A binder to this bacterial DUF2188 domain-containing protein had to cover a chemically mixed site, where a short helix and neighboring loops and strands placed aromatic and aliphatic side chains among charges and exposed backbone. The problem was to bury the greasy parts without stranding the polar ones.

Target: MTNSYAPEVQCDHSGKWYGNALRFASESEAQKNVRDLASRWTLVHNTRVVPSEDPPNYRWDDTLGLVRITGGDDKHVAPDHTATL

Starting antibody Fv: VH: DVQLQESGPSLVKPSQTLSLTCSVTGDSITLYFWSWIRKFPGNRLEYMGYVLLNGDTIYNPSLKSRISITRDTSKNQYYLDLNSVTTEDTATYYCANDYSSYWGQGTLVTVSA VL: DIVLTQSPATLSVTPGNSVSLSCRASQSVGRFLHWYQQKSHESPRLLIKYASERASGIPSRFRGRGRGTRFRLSINSVETEDFGMYFCQQTYDNPITFGGGTKLEIK

The two are predicted to dock like this:
């Protein structure tokens, strides 16, 4: 079941895609966000938007950019890594 | 308005672990990519590695057995651990994001007996 | 690793004159070649991204060109604030690498 759309990027030629905590209600918003990321982050080789089961947490405003929606959270973000030493 | 600040010891003994903290204000570290770069004496720059948007890491292969980059999203900090250092690891260490010109001021770490 | 070779190592120029700095890659990096400036006692500053796009706030006297293996950074009418180190960086493949730098100094 699709509840949101998530931006993803490739950072090299490995074919691996990487995502973040952002989940947009519409594909159009996610595309705007991932294009903005690619324009700012020099490691971005390719972009895509994928459907997600997670609830939306941000919207894209054409003037303000990223805006957190009321009640949005990032519970789907992986736990922090800690050094083994 | 993103700001980055490196902190940690300025002197580390050989064979020890070099541990640095990057404190980030202005944006959540979960939204962007964050990296460690170092500058050796003689102006050579080396990209050490970065933490990805999902928390996974990509390391320079020359450091892969010794390097660990981690984060603490509740403190909005990310960390560098470099194991088994030698005098050749003496450098100025920078934390940075790839969002145009957001580098920390840099911190010199000297590895000496 | 992709090796970036910058030339010349040092470039002496009188303010008001124009210069061109070279960066050559050991293999094609497409447009994934970026330029940084670092002045004494400062952190590096991104000047040009993706070979030719000026970063935010960078004056128009800085221009980049190139694709593949050969890249140049031009500075028209050098100002006294432009002196310092210039590095190219590729983000085409891991590991990300930098050139050895060109020092721009007053003649």
């Amino acid at each position: 079941m699709t509840n949101s759309y998530a931006p993803e990027v490739q950072c090299d030629h490995s074919g691996k895609w990487y995502g973040n905590a952002l989940r947009f209600a519409s594909e159009s918003e996610a595309q705007k966000n991932v294009r903005d990321l690619a324009s700012r982050w020099t490691l971005v080789h390719n972009t895509r938007v994928v459907p997600s089961e997670d609830p939306p947490n941000y919207r894209w405003d054409d003037t303000l950019g990223l805006v957190r929606i009321t009640g949005g959270d990032d519970k789907h973000v992986a736990p922090d890594h800690t050094a083994t030493l | 308005d993103v700001q980055l600040q490196e902190s940690g010891p300025s002197l580390v003994k050989p064979s020890q672990t070099l541990s640095l903290t990057c404190s980030v204000t202005g944006d959540s570290i979960t939204l962007y990519f964050w990296s460690w770069i170092r500058k050796f004496p003689g102006n050579r720059l080396e990209y050490m590695g970065y933490v990805l948007l999902n928390g996974d890491t990509i390391y320079n292969p020359s450091l892969k057995s010794r390097i660990s980059i981690t984060r603490d999203t509740s403190k909005n900090q990310y960390y560098l651990d470099l194991n088994s250092v030698t005098t050749e690891d003496t450098a100025t260490y920078y934390c940075a994001n790839d969002y145009s010109s957001y580098w920390g001021q840099g911190t010199l770490v000297t590895v000496s007996a | 690793d992709i090796v970036l070779t910058q030339s010349p190592a040092t470039l002496s120029v009188t303010p008001g004159n124009s210069v061109s700095l070279s960066c050559r890659a050991s293999q094609s990096v497409g447009r994934f070649l970026h330029w940084y400036q670092q002045k004494s006692h400062e952190s590096p500053r991104l000047l040009i991204k993706y070979a030719s796009e000026r970063a935010s706030g960078i004056p128009s006297r800085f221009r980049g060109r190139g694709r593949g293996t050969r890249f140049r950074l031009s500075i028209n009418s050098v100002e006294t604030e432009d002196f310092g180190m210039y590095f190219c960086q590729q983000t085409y493949d891991n590991p990300i690498t930098f050139g050895g730098g060109t020092k721009l100094e007053i003649k």

The structures and binding effects here came from a prediction model and were at best reasonable guesses, with nothing measured. Antibody residues are marked heavy or light and numbered sequentially along each chain; all others belong to the target. Each mutant was built on, and compared with, the baseline, the best design up to that point.

## Mutant 1: heavy F33H

Heavy F33, in CDR-H1, rested against target V9, C11 and W41. Histidine here was flagged as probably indistinguishable from the baseline in binding and was not kept. It held W41 and traded V9 and C11 for L43, suggesting that a smaller, more polar ring could serve.

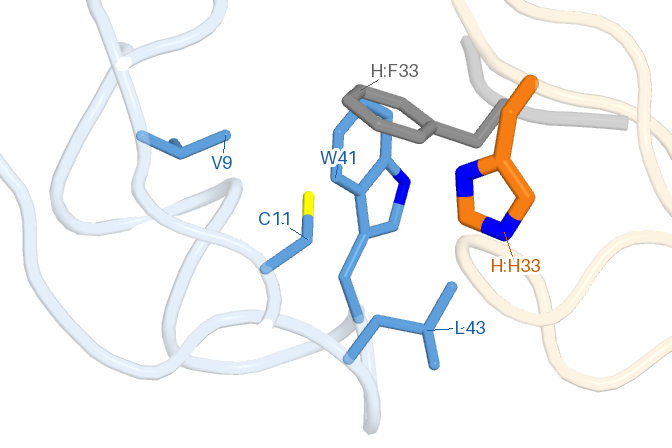
Heavy F33H near target V9, C11, W41 and L43, with the old side chain gray, the new one orange and target residues blue. Only one of the repeated predictions is pictured each time, with dashes for its possible hydrogen bonds; some don't hold up in repeat predictions, and the text doesn't count them.

## Mutant 2: light Y50W

Light Y50, in CDR-L2, hydrogen-bonded to the backbone of target A38 and W41. Tryptophan was predicted to be favorable for binding, and this mutant became the baseline. The indole gave up those bonds and lay along A38, S39, R40, W41 and T42, while heavy F33 gained L43 and heavy L53 and Y99 gained W41. The end of the helix may have suited a less polar aromatic face better than a hydroxyl.

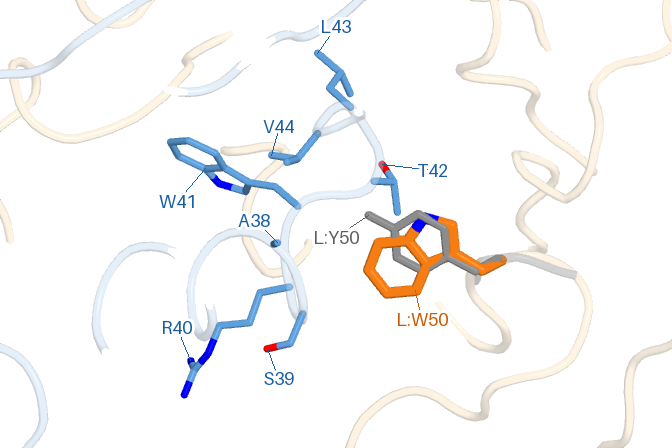
Light Y50W beside the target stretch from A38 to V44.

## Mutant 3: heavy L53F

Heavy L53, in CDR-H2, touched target G19, N20 and W41. The sequence containing phenylalanine was modelled to bind about as tightly, so leucine stayed. The ring kept those contacts and reached V9 and Y18 too; apparently there was room for it, but the wider coverage alone earned nothing.

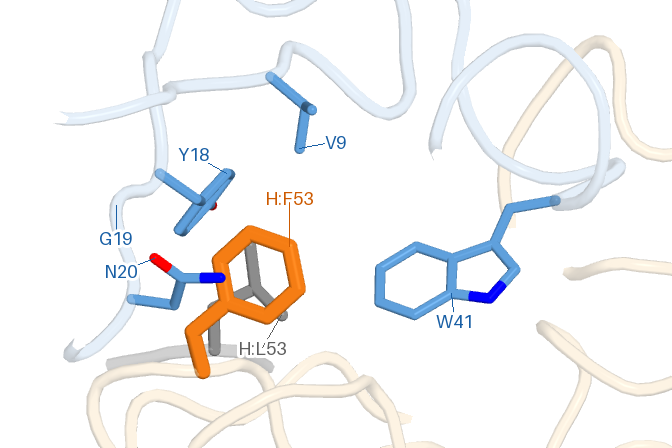
Heavy L53F with target V9, Y18, G19, N20 and W41.

## Mutant 4: heavy F33W

In this baseline, heavy F33 sat against target C11, W41 and L43. The tryptophan variant's predicted affinity was maintained, and the baseline stood. The indole covered V9, C11 and W41 but left L43. Taken with histidine, this suggested latitude in ring size.

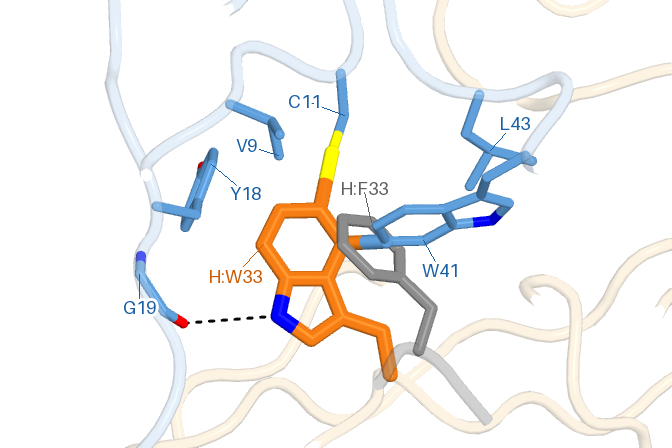
Heavy F33W among target V9, C11, Y18, W41 and L43.

## Mutant 5: heavy D98Y

Heavy D98, in CDR-H3, leaned on target L43. When tyrosine was introduced, predicted binding held steady, and aspartate was retained. The ring only grazed R40, W41, T42 and L43. Removing a charge beside a leucine might have been expected to help, but the replacement found no firm seat.

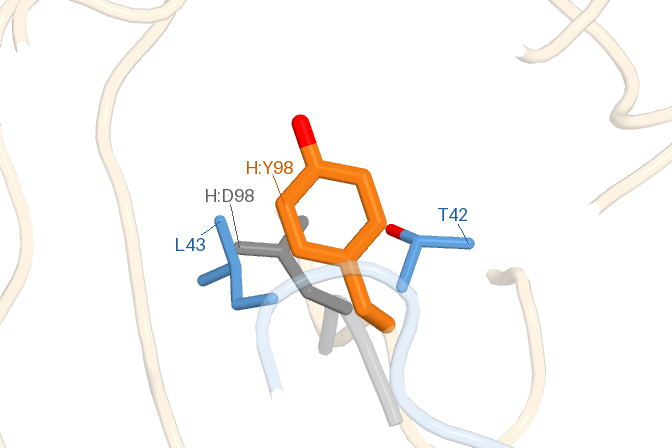
Heavy D98Y next to target T42 and L43.

## Mutant 6: heavy S28N

Heavy S28, in CDR-H1, made only glancing contact with target D74. With asparagine, the model showed steady binding, leaving the baseline unchanged. The amide also just brushed D74, so the position was probably too peripheral for this polar swap to matter.

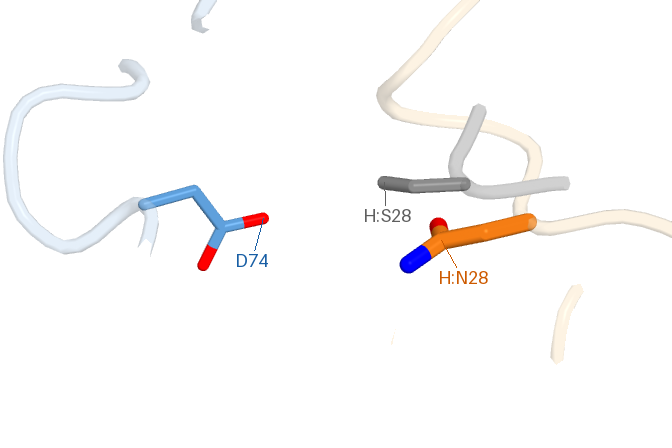
Heavy S28N near target D74.

## Mutant 7: light W50F

Light W50 spanned target A38 through T42. Phenylalanine came out as probably indistinguishable in binding, and tryptophan stayed. The smaller ring retained only T42, so broad coverage could not fully explain the earlier gain over tyrosine. Both replacements lacked its hydroxyl, which may have been what mattered.

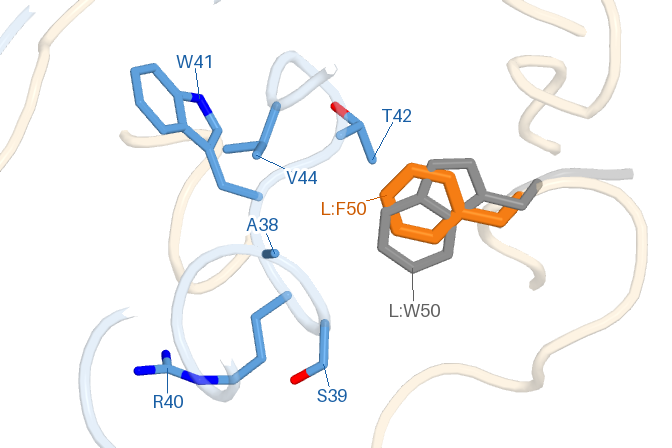
Light W50F against target A38 through T42, and V44.

## Mutant 8: light F32Y

Light F32, in CDR-L1, lay against target H45. Tyrosine was computed to be neutral for binding and was not adopted. Its ring still met H45, and the hydroxyl found no evident partner. Elsewhere, heavy Y99 lost W41 and its hydrogen bond to R40, without apparent net cost.

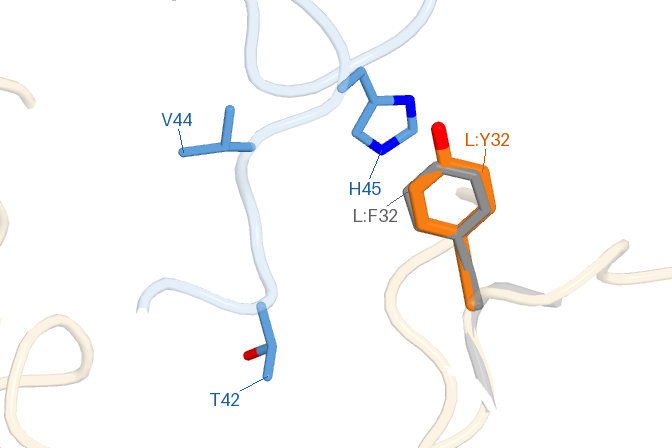
Light F32Y with target T42, V44 and H45.

## Mutant 9: light Y92K

Light Y92, in CDR-L3, both packed against target H13 and made a backbone hydrogen bond to it. The sequence containing lysine was predicted to bind more loosely and was dropped. The hydrogen bond survived, but the packing did not. A flexible, charged chain was probably a poor substitute for a flat ring against histidine.

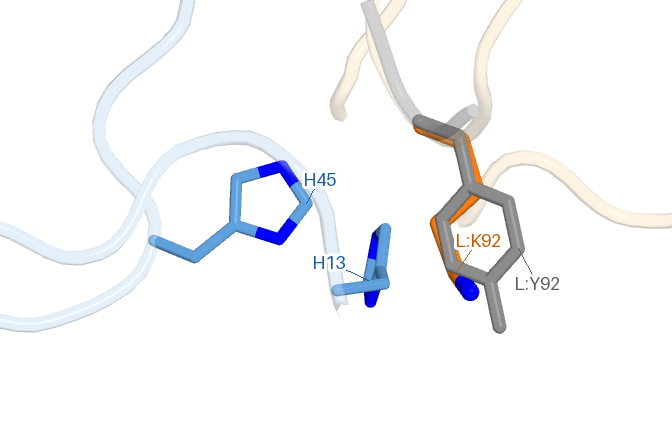
Light Y92K near target H13 and H45.

## Mutant 10: heavy I58W, heavy S100L, light K49L

Heavy I58 in CDR-H2 skimmed target D12 and Y18, heavy S100 in CDR-H3 skimmed R40, and framework light K49 hydrogen-bonded to the S39 backbone. The variant's computed affinity was maintained, and none of the mutations was kept.

Heavy W58 found no stable contact, heavy L100 remained marginal, and light L49 exchanged the hydrogen bond for packing on R40 and T42. The added hydrophobic bulk seemed largely to miss the target, though opposing effects could have cancelled.

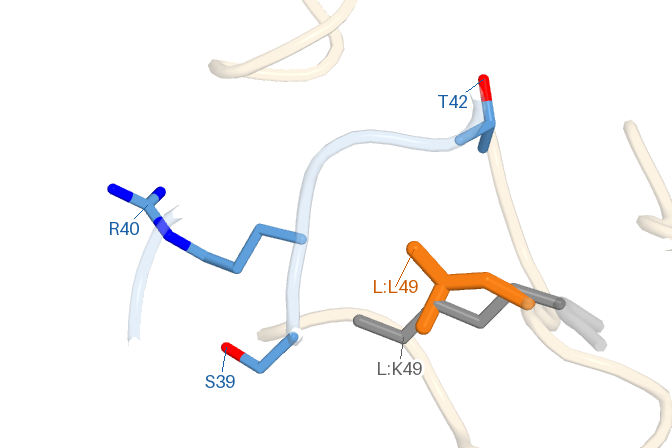
Light K49L beside target S39, R40 and T42.

## Mutant 11: heavy F33R, heavy N54S, light N94F

Heavy F33 contacted target C11, W41 and L43; heavy N54 in CDR-H2 shared a backbone-to-backbone hydrogen bond with G19; and light N94 in CDR-L3 had no consistent partner. When all three were mutated, predicted binding declined sharply, and the baseline stood.

The model could not place this antibody reliably, so no new contacts could be read. A charge in the nonpolar patch at heavy 33 was a plausible cause, but this mutant could not separate the three mutations.

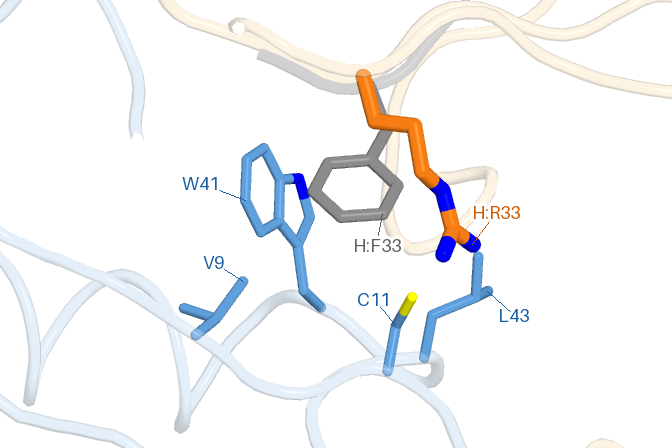
Heavy F33R, laid onto the baseline's pose, with target V9, C11, W41 and L43.

## Mutant 12: heavy L52V

Heavy L52, in CDR-H2, rested on target Y18. Shortening it to valine gave steady binding in the model, and leucine remained. Valine still reached Y18, so either aliphatic side chain seemed sufficient against that ring.

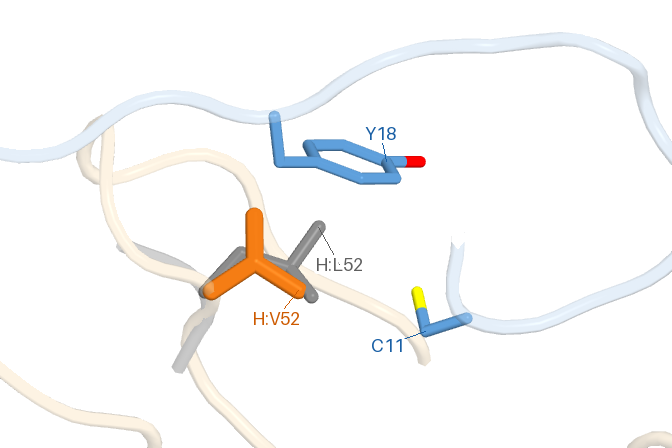
Heavy L52V near target C11 and Y18.

## Mutant 13: heavy L31F, heavy Y99D, light F32M

Heavy L31 in CDR-H1 touched target L22, heavy Y99 in CDR-H3 packed against R40 and W41 and hydrogen-bonded to R40, and light F32 met H45. The combination was flagged as probably looser than the baseline and was set aside.

Heavy F31 kept L22 and added target Y58, and light M32 kept H45. Heavy D99 still touched R40 but lost W41 and the hydrogen bond, forming no salt bridge in return. That made losing the tyrosine a reasonable suspect, although it was never tested alone.

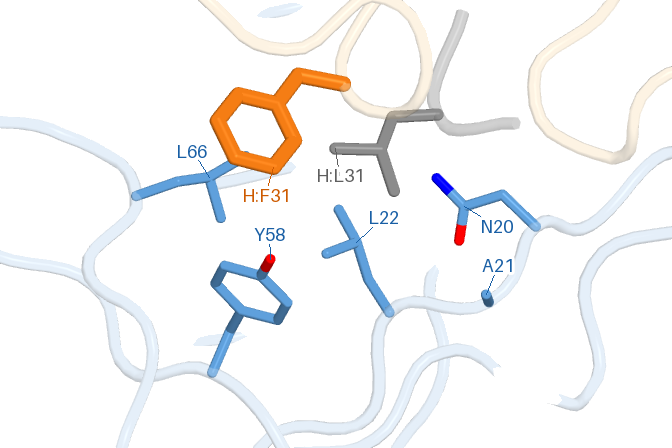
Heavy L31F with target N20, A21, L22, Y58 and L66.

## Mutant 14: heavy L53F, heavy S100Y, light N94R

Heavy L53 contacted target G19, N20 and W41, heavy S100 scarcely reached R40, and light N94 had no lasting contact. Together the mutations were predicted to be favorable for binding, and all three entered the baseline.

Heavy F53 again added V9 and Y18, heavy Y100 stayed marginal, and light R94 formed a salt bridge with D12. Nearby, heavy Y32 gained L37, heavy Y99 gained D36, and heavy F33 traded L43 for Y18, while heavy D56 lost a salt bridge with K16. Since heavy L53F alone had been neutral, the new charge pair was an attractive explanation, but no variant isolated it.

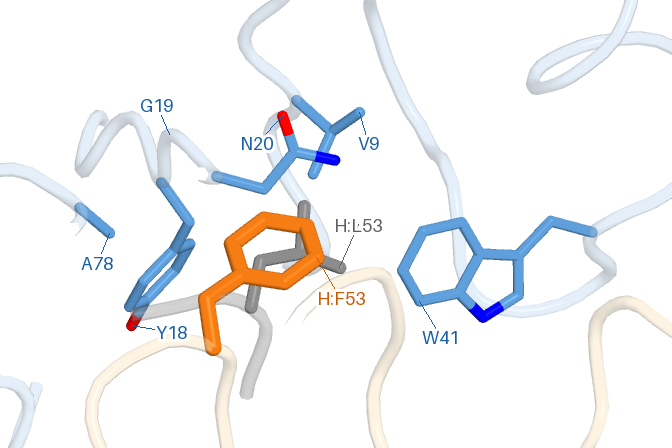
Heavy L53F with target V9, Y18, G19, N20, W41 and A78.

## Mutant 15: heavy Y100Q, heavy S101K, light Y92S

Heavy Y100 and S101, both in CDR-H3, only brushed target R40, while light Y92 packed against and hydrogen-bonded to H13. The sequence containing these mutations was computed to bind more loosely and was not kept.

Heavy Q100 had no stable contact, and heavy K101 stayed at the fringe of R40, a like charge. Light S92 kept the backbone bond but lost the H13 packing, as lysine had. This fitted a need for the ring, though the heavy mutations could also have contributed.

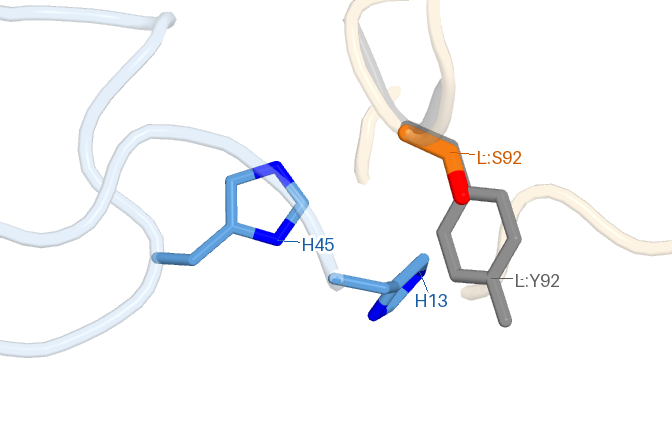
Light Y92S near target H13 and H45.

## Mutant 16: heavy F33R

Heavy F33 now sat among target C11, Y18 and W41. The arginine variant's predicted affinity decreased steeply, so phenylalanine stayed. Arginine touched W41 and L43 but left C11 and Y18, and heavy Y99 lost D36 and its hydrogen bond to R40. This time the mutation stood alone, supporting the inference that the patch could not accommodate a long, charged side chain in place of a ring.

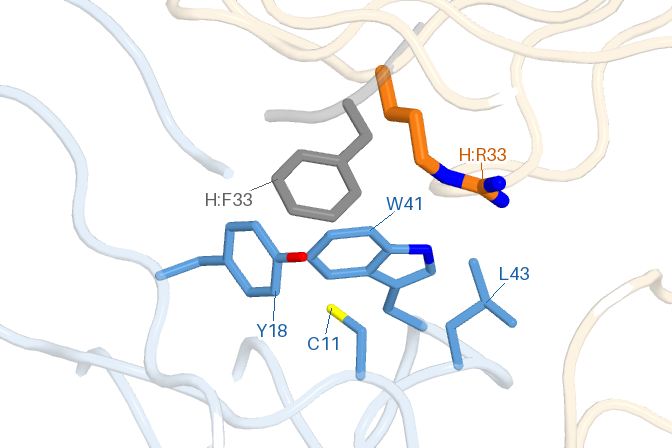
Heavy F33R among target C11, Y18, W41 and L43.

## Mutant 17: heavy F33L, heavy Y100I, light F32L

Three aromatics became aliphatic: heavy F33 against target C11, Y18 and W41, heavy Y100 at the edge of R40, and light F32 against H45. When these mutations were introduced, modelled binding declined markedly, and the baseline was retained.

Heavy L33 reached only L43, heavy I100 had no dependable contact, and light L32 kept H45. Hydrophobicity alone may not have sufficed at heavy 33, where every tolerated residue had a ring, but the loss could not be assigned to one mutation.

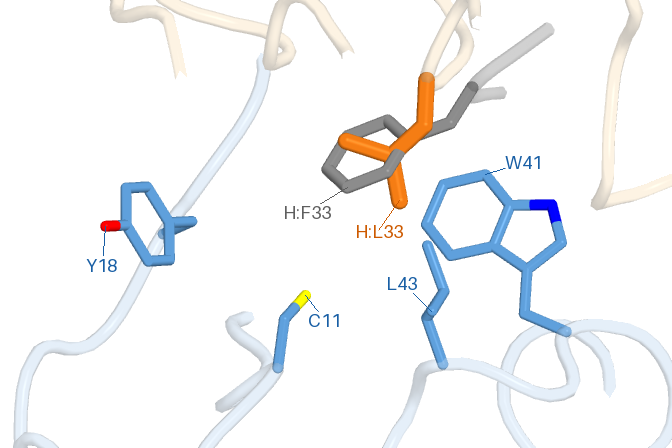
Heavy F33L with target C11, Y18, W41 and L43.

## What the target wanted

The best design was mutant 14, carrying light Y50W and N94R with heavy L53F and S100Y. It was predicted to bind far better than the start, with moderate confidence in the modelled interface.

Final design: VH: DVQLQESGPSLVKPSQTLSLTCSVTGDSITLYFWSWIRKFPGNRLEYMGYVLFNGDTIYNPSLKSRISITRDTSKNQYYLDLNSVTTEDTATYYCANDYYSYWGQGTLVTVSA VL: DIVLTQSPATLSVTPGNSVSLSCRASQSVGRFLHWYQQKSHESPRLLIKWASERASGIPSRFRGRGRGTRFRLSINSVETEDFGMYFCQQTYDRPITFGGGTKLEIK

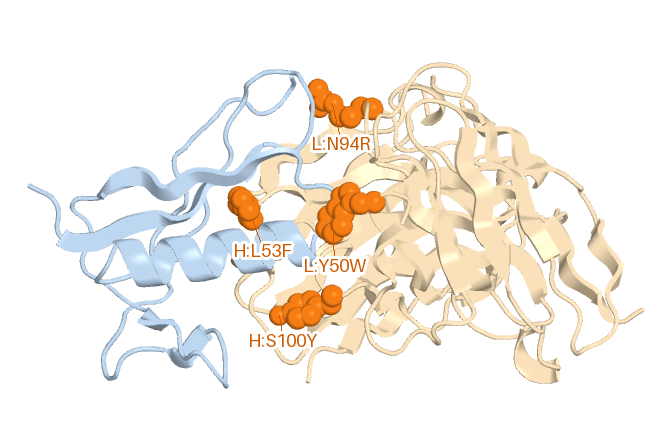
The final complex, with the target pale blue, the antibody pale orange and side chains differing from the start as orange spheres.

The predictions favored aromatic rings around target W41. Heavy 33 accepted phenylalanine, histidine or tryptophan, and light 50 did best with tryptophan or phenylalanine at the helix end. Tyrosine at light 92 against H13 was supported directly, and tyrosine at heavy 99 against R40 and W41 more tentatively. Arginine at light 94, facing D12, was favored as part of a combination.

Heavy 52 and 53 each accepted a second hydrophobic side chain, and light 32 accepted either phenylalanine or tyrosine. Light H34, T91 and I96 held target T42 and L43 but went untested.

The predictions argued most strongly against arginine at heavy 33, then against lysine at light 92, and less certainly against leucine at heavy 33 or aspartate at heavy 99. Extra bulk at the rim and longer lists of contacts did not by themselves improve predicted binding.